# A nanobody against a Bacillota phage protein

The target is a phage protein from Bacillota, or possibly one domain of it: MTTQKPTISGQTQSGFKYVLKKKDLNNFELFEALSELQDNPLLLPKVVLLLLGCEQKKMLYDHVREKDGTVPIEKIEKEITDIFKQVKEIKN

The starting binder is a 124-residue nanobody: DVQLVESGGGLVQPGGSLRLSCAYSGSDAYINEIDWYRQAPGKERELVAGIAFALVGGADSTNYADSVKGRFTISRDSAKNTVYLQMNSLKPEDTAVYYCNAGYVSPSGFGDYWGQGTQVTVSS

In silico complex, binder last:
Amino acid sequence: MTTQKPTISGQTQSGFKYVLKKKDLNNFELFEALSELQDNPLLLPKVVLLLLGCEQKKMLYDHVREKDGTVPIEKIEKEITDIFKQVKEIKN
Amino acid sequence: DVQLVESGGGLVQPGGSLRLSCAYSGSDAYINEIDWYRQAPGKERELVAGIAFALVGGADSTNYADSVKGRFTISRDSAKNTVYLQMNSLKPEDTAVYYCNAGYVSPSGFGDYWGQGTQVTVSS
């Protein structure tokens, strides 16, 4: 019946290009992970996986990876909050 | 449900200061940012300042419209669930209704919620 693929795409301030599936934004497990994140920062990788999926999670890590190979947690956090801000703007 | 209550508006002389407050709460929502907008009569609503909440205990990320940089400061007291807009060196051009807007994530997805607004009037 429907041929429409409900996705949202964008680019963070640092230049990371992403595509979100709208079904992943309507996901109770994402809400649950976010609601617990303040008390359990170890959930941040799960939030990234639920939001972006496995392939884009790898792409995000490579995008922010330092020359020494490390992936700074503060850069991951910034990219995710940039995405959230853009999702709000699209939904109005 | 998300709830927002703005306060702190009023009448002030040019060069004066006001502090606006946006008290936020949500029973089934994770609020991830608060933005302040303003709307003068006959004008479009415009972003003034925003604060994106840190996810894991780092520093919140703030942003400002060029017209208010250096004069306005947005901040958050997470213990009181309140975001403040400190407005210094006020000008007649700052006269507007100021609204806070909350971005949030709920079980049904991402959304946003507008407060009712508080009037700021700057006149001599």

The site is mostly helical. The binder's CDR3 lies on a hydrophobic patch that includes target L25, F28, F31 and F84, while CDR2 meets target L37, P41 and E77. CDR1 reaches target L34 and F84 and the lysines K85 and K88.

All structures and binding effects here come from computation, not measurement. Numbering is sequential along each chain and follows no antibody scheme. Mutations are always in the binder, and each mutant is built on and compared with the reference, the best design up to that point.

## CDR3 and CDR1

The first mutant combines S108R and G109I in CDR3, where S108 grazes target N26 and G109 grazes L25 and N26. It is predicted to bind far less strongly than the reference. No reliable pose emerges. The larger side chains may crowd the loop, but their effects cannot be separated.

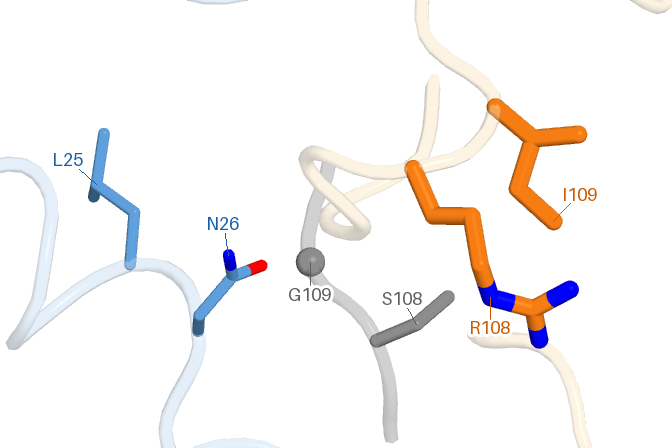
S108R and G109I overlaid on the reference pose near target L25 and N26, with old side chains gray, new ones orange and target residues blue. Dashes in these pictures mark polar contacts in a single prediction; only those that persist from model to model count as bonds in the text.

D35L in CDR1 comes with S106T in CDR3. D35 forms salt bridges with target K85 and K88, and S106 brushes F31. Together the mutations greatly loosen predicted binding, and the binder's placement becomes uncertain. Leucine cannot pair with lysine, which is a plausible cause, though S106T may contribute.

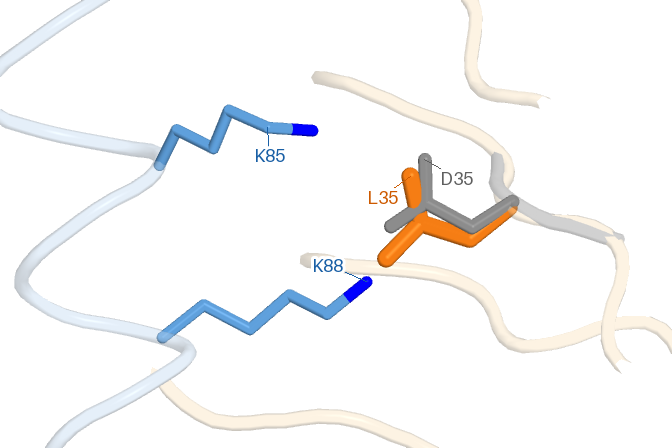
D35L overlaid on the reference pose beside target K85 and K88.

D28N removes a charge from a CDR1 residue that only skims target F31. The computed effect on binding is neutral, and the reference stays. Asparagine skims F31 too, while binder E33 stops packing on K85. The charge at this peripheral position seems to matter little.

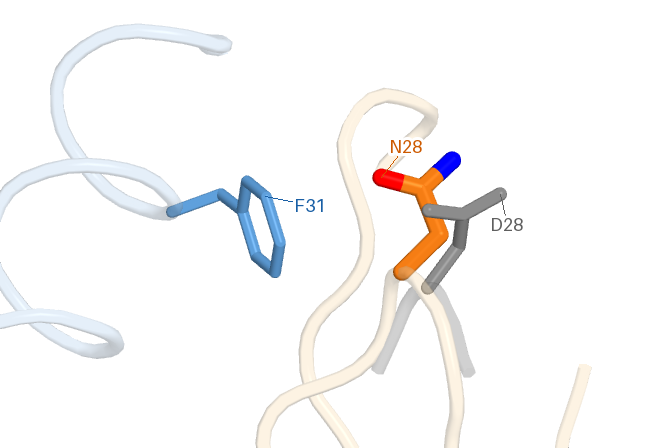
D28N next to target F31.

P107V replaces the CDR3 proline that rests on target F28 and F31. The mutant is expected to bind less strongly than the reference. Valine touches the same rings, so the contacts do not explain the loss. Proline's constrained backbone may help shape the loop.

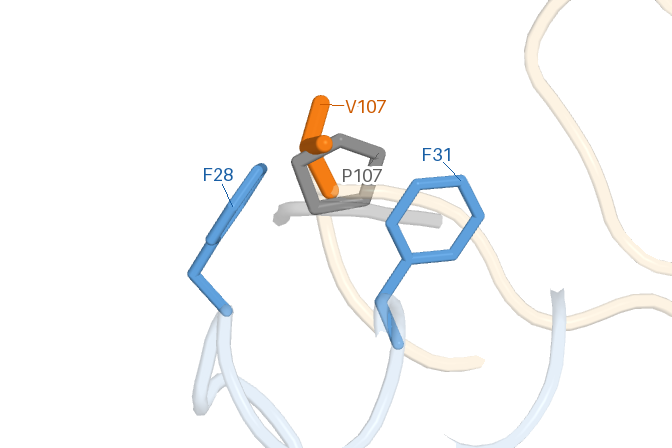
P107V against target F28 and F31.

## CDR2 and the nearby patch at target L34

G57Y adds a side chain at a CDR2 position with no consistent target contact. Introduced into the reference, it tightens predicted binding and is carried forward. Y57 packs on target P41 and I73. The backbones of Y57 and G58 now hydrogen-bond to target E77, while that of L55 no longer does. The ring probably helps by covering hydrophobic surface that glycine leaves bare.

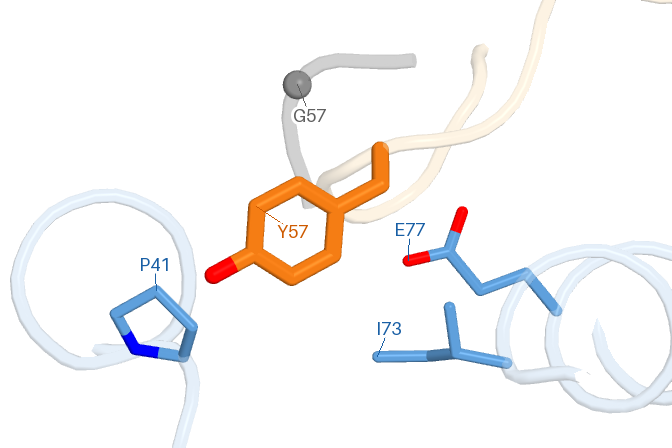
G57Y with target P41, I73 and E77.

L55H alters the CDR2 leucine that sits against target E77, I80 and T81. Its modelled effect is strongly unfavorable, and no dependable pose is found. A flat, polar imidazole may fit poorly in a space suited to a branched aliphatic side chain.

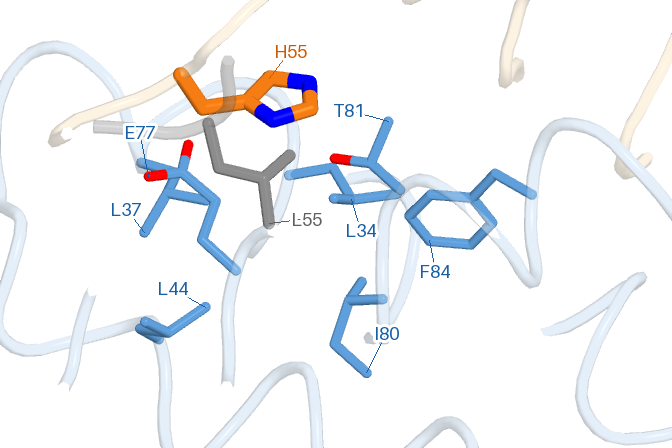
L55H among target L34, L37, L44, E77, I80, T81 and F84.

L55E and V56F change that leucine and its neighbor, which packs on target L37 and P41 and bonds to E77 through its backbone. The mutant is predicted to bind much more weakly, without a settled pose. Glutamate would bring negative charge close to E77, and phenylalanine may be too large; either could be responsible.

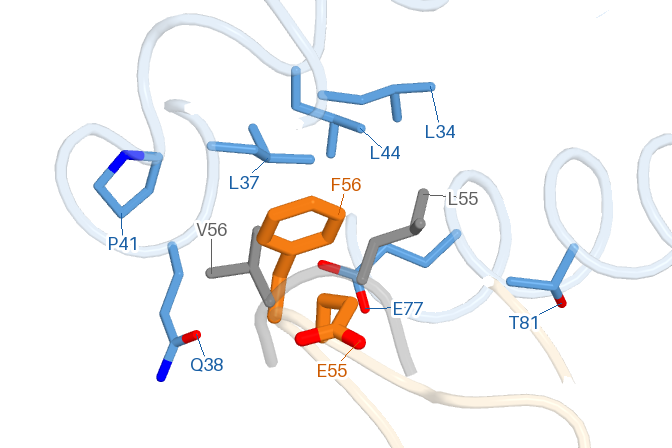
L55E and V56F overlaid on the reference pose near target L34, L37, Q38, P41, L44, E77 and T81.

Y30L shrinks the CDR1 residue lying on target L34. The mutation loosens computed binding. Leucine still reaches L34, but binder N32 loses its contact with target F84. The aromatic ring may therefore help position the rest of CDR1.

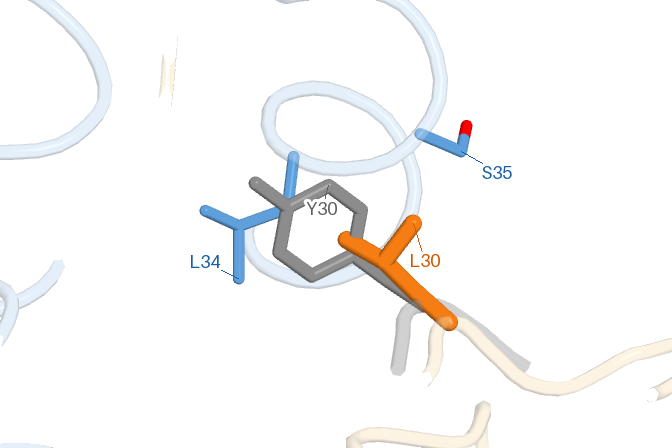
Y30L beside target L34 and S35.

Y57P replaces the tyrosine that covers target P41 and I73 and bonds to E77 through its backbone. The predicted effect is highly unfavorable, with no convincing pose. Proline lacks both the ring's reach and a backbone NH to donate to E77, and it may also distort the turn.

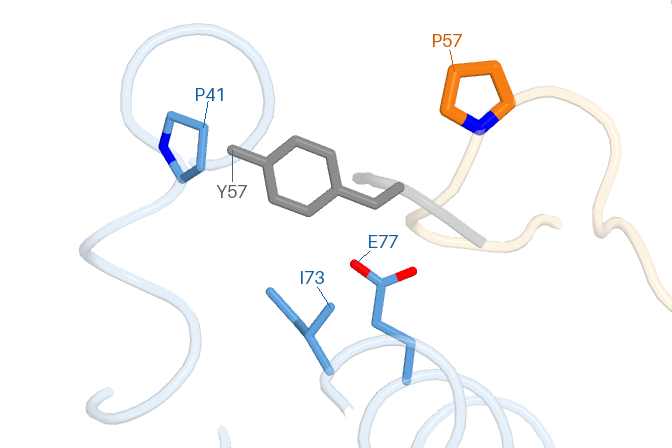
Y57P overlaid on the reference pose by target P41, I73 and E77.

L55Y puts a large aromatic in place of the leucine against target E77, I80 and T81. This mutant is expected to bind far less strongly than the reference, and its pose is unresolved. Together with the histidine and glutamate mutants, it suggests a snug site that tolerates neither rings nor added polarity.

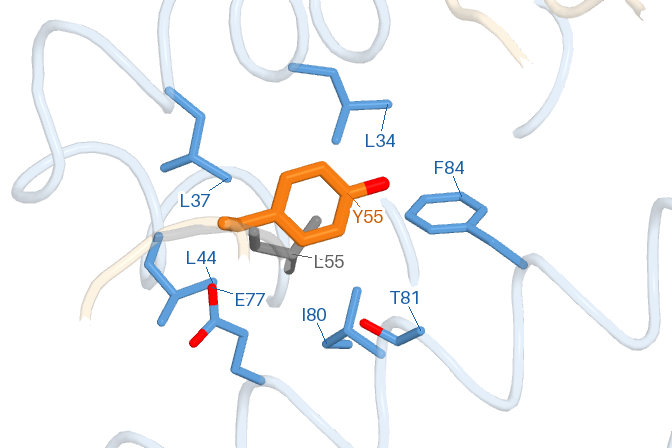
L55Y among target L34, L37, L44, E77, I80, T81 and F84.

## The aromatic face and its borders

A29G and Y57F are made together. A29 in CDR1 lightly touches target F31, while Y57 meets P41, I73 and E77. The pair sharply loosens modelled binding. F57 keeps the tyrosine's contacts and G29 still grazes F31, but binder Y30 leaves target L34 and N32 leaves F84. These losses suggest that glycine unsettles CDR1, although a role for the missing hydroxyl cannot be excluded.

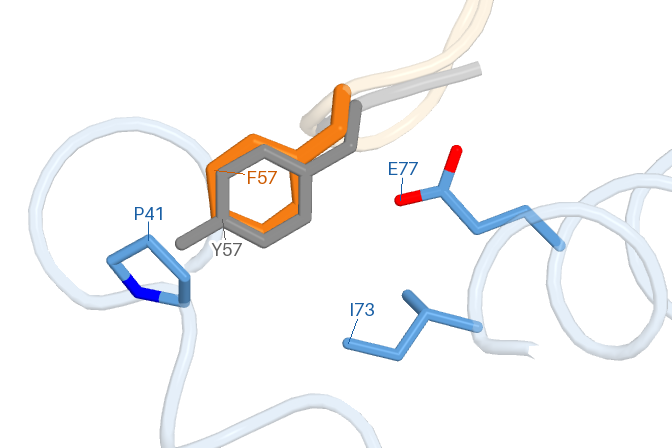
Y57F with target P41, I73 and E77.

N32Y enlarges the CDR1 residue that packs on target F84. The computed effect is favorable, and this mutant becomes the reference. Y32 packs on both F84 and K88, while binder E33 gives up its packing on K88. A tyrosine ring can lie against both a phenyl ring and the aliphatic stem of a lysine, which likely explains the gain.

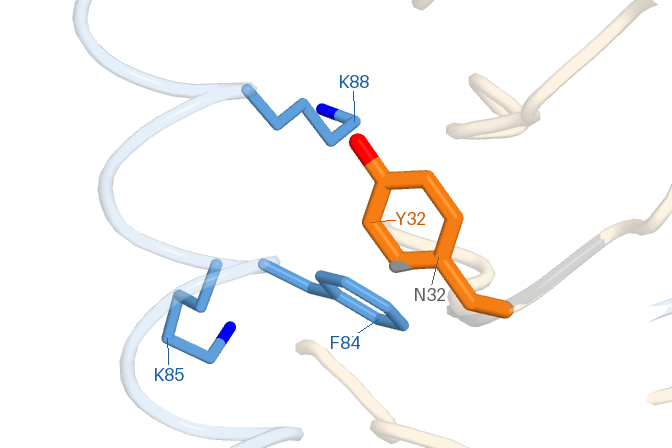
N32Y beside target F84, K85 and K88.

V105L lengthens a CDR3 side chain that contacts target F31 and L34. The mutant is predicted to bind less strongly than the reference. Leucine keeps F31 but trades L34 for L30. Both side chains are hydrophobic, so the preference probably reflects valine's shorter, beta-branched shape.

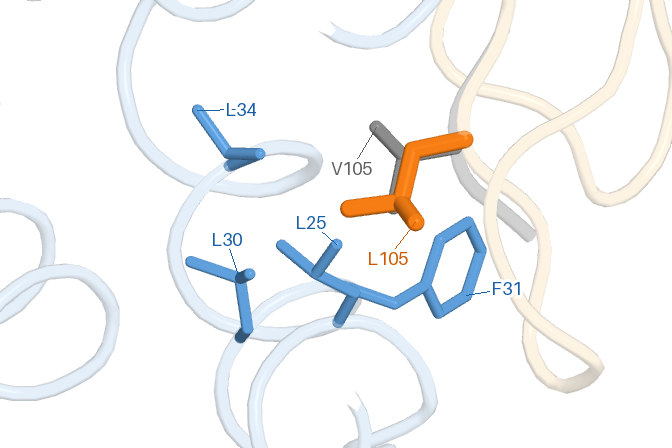
V105L among target L25, L30, F31 and L34.

G109L changes, on its own, the CDR3 glycine that skirts target L25 and N26. It greatly loosens predicted binding. Leucine makes only the same glancing contacts, which offer no explanation. The loop may need a backbone conformation that favors glycine, as would also fit the earlier mutant containing G109I.

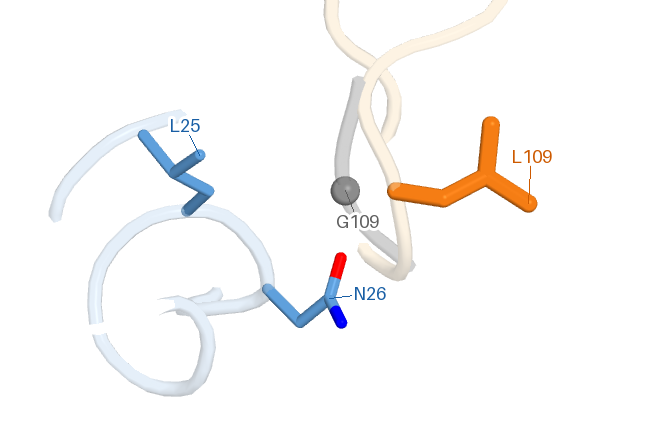
G109L near target L25 and N26.

## The charged residues around target E77, K85 and K88

D28N returns, now with E33A in CDR1. D28 skims target F31, and E33 packs on K85 and forms a salt bridge with it. The modelled effect is favorable, and both mutations enter the reference. N28 still skims F31, A33 only brushes K85 and K88, and binder A52 now packs on K85. Since D28N was neutral in an earlier background, E33A is the likelier contributor, though it is never tested alone. Trimming the glutamate may relieve crowding around lysines that D35 already pairs with.

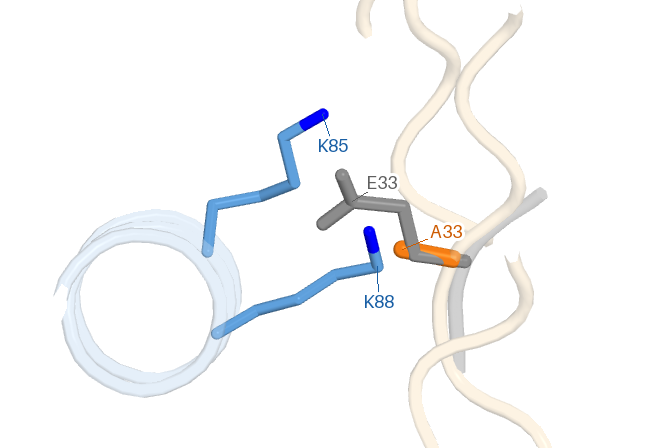
E33A next to target K85 and K88.

G58R alters a CDR2 glycine whose backbone hydrogen-bonds to target E77. The mutant is expected to bind less strongly than the reference. R58 keeps that bond and packs on E74, E77 and K78, and the L55 backbone regains its bond to E77. The added contacts do not account for the result; losing glycine's flexibility or placing a positive charge near K78 may outweigh them.

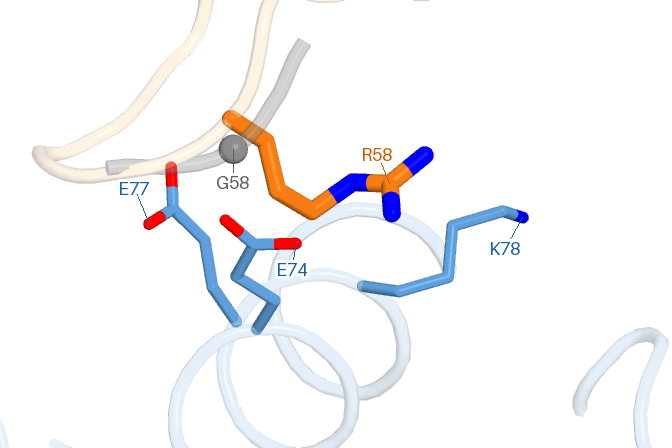
G58R with target E74, E77 and K78.

D35Q swaps the aspartate bridging target K85 and K88 for a longer, neutral amide. The mutation severely loosens computed binding. Q35 packs on and hydrogen-bonds to K88, but the salt bridges are gone. So are the reference's hydrogen bonds from binder Y32 to the target F84 backbone and between binder N63 and K85. The aspartate appears to organize this whole polar cluster.

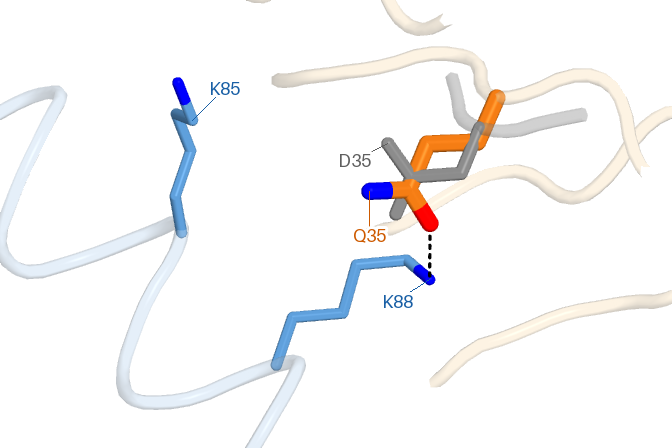
D35Q facing target K85 and K88.

Y32L is combined with D35E. Y32 packs on target F84 and K88 and bonds to the F84 backbone, while D35 pairs with both lysines. The predicted effect is strongly unfavorable. L32 retains only the packing on F84, and E35 bridges only to K88 while approaching the like-charged target E89. Binder L55 gains packing on F84 and a backbone bond to E77, apparently without compensating. Either mutation could drive the loss, so a need for aspartate's exact length remains tentative.

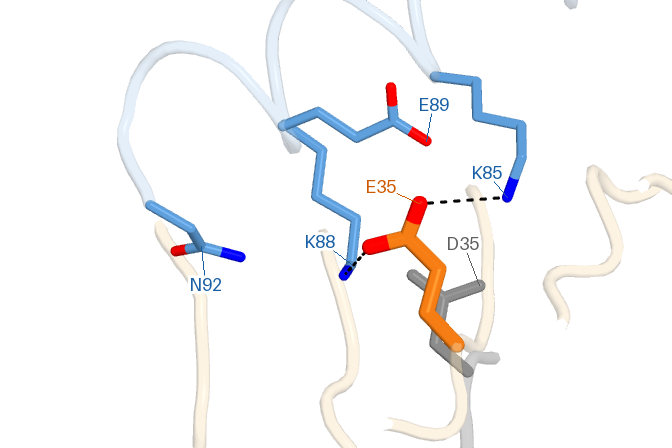
D35E among target K85, K88, E89 and N92.

## The resulting interface

The best design overall carries D28N, N32Y, E33A and G57Y: DVQLVESGGGLVQPGGSLRLSCAYSGSNAYIYAIDWYRQAPGKERELVAGIAFALVYGADSTNYADSVKGRFTISRDSAKNTVYLQMNSLKPEDTAVYYCNAGYVSPSGFGDYWGQGTQVTVSS

It is predicted to bind far more strongly than the starting nanobody, and its modelled interface is a confident one.

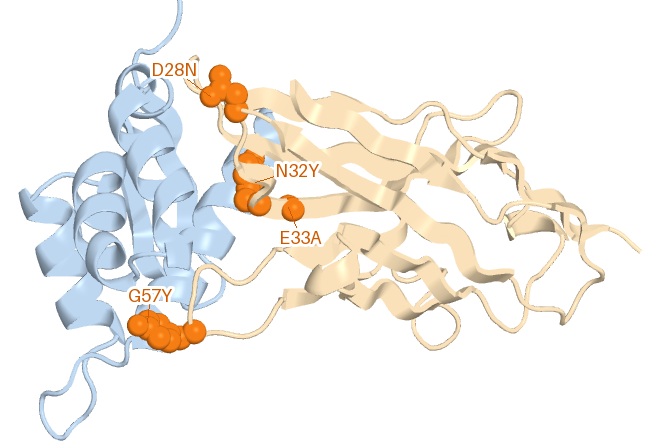
The whole final complex, with the target pale blue, the binder pale orange and side chains that differ from the start as orange spheres.

On the target's hydrophobic face, the predictions favor close shape matching: binder Y30 on L34, V105 on F31 and L34, and P107 on F28 and F31. Binder F110, which is never varied, covers L25, L30, F84, V87 and K91. In CDR2 they favor leucine at 55 against target I80 and T81, V56 on L37 and P41, and tyrosine at 57 over P41 and I73, with the backbone of residues 56 to 58 bonding to E77.

At target K85 and K88, the predictions favor a short acidic side chain at binder 35, tyrosine at 32 reaching both F84 and K88, and probably a small residue at 33. Binder N63 and N101 add hydrogen bonds to these lysines. The predictions weigh against rings or charge at 55, proline at 57, neutralizing D35, and bulky replacements for G58 or G109. Extra contacts alone are no guarantee of better predicted binding.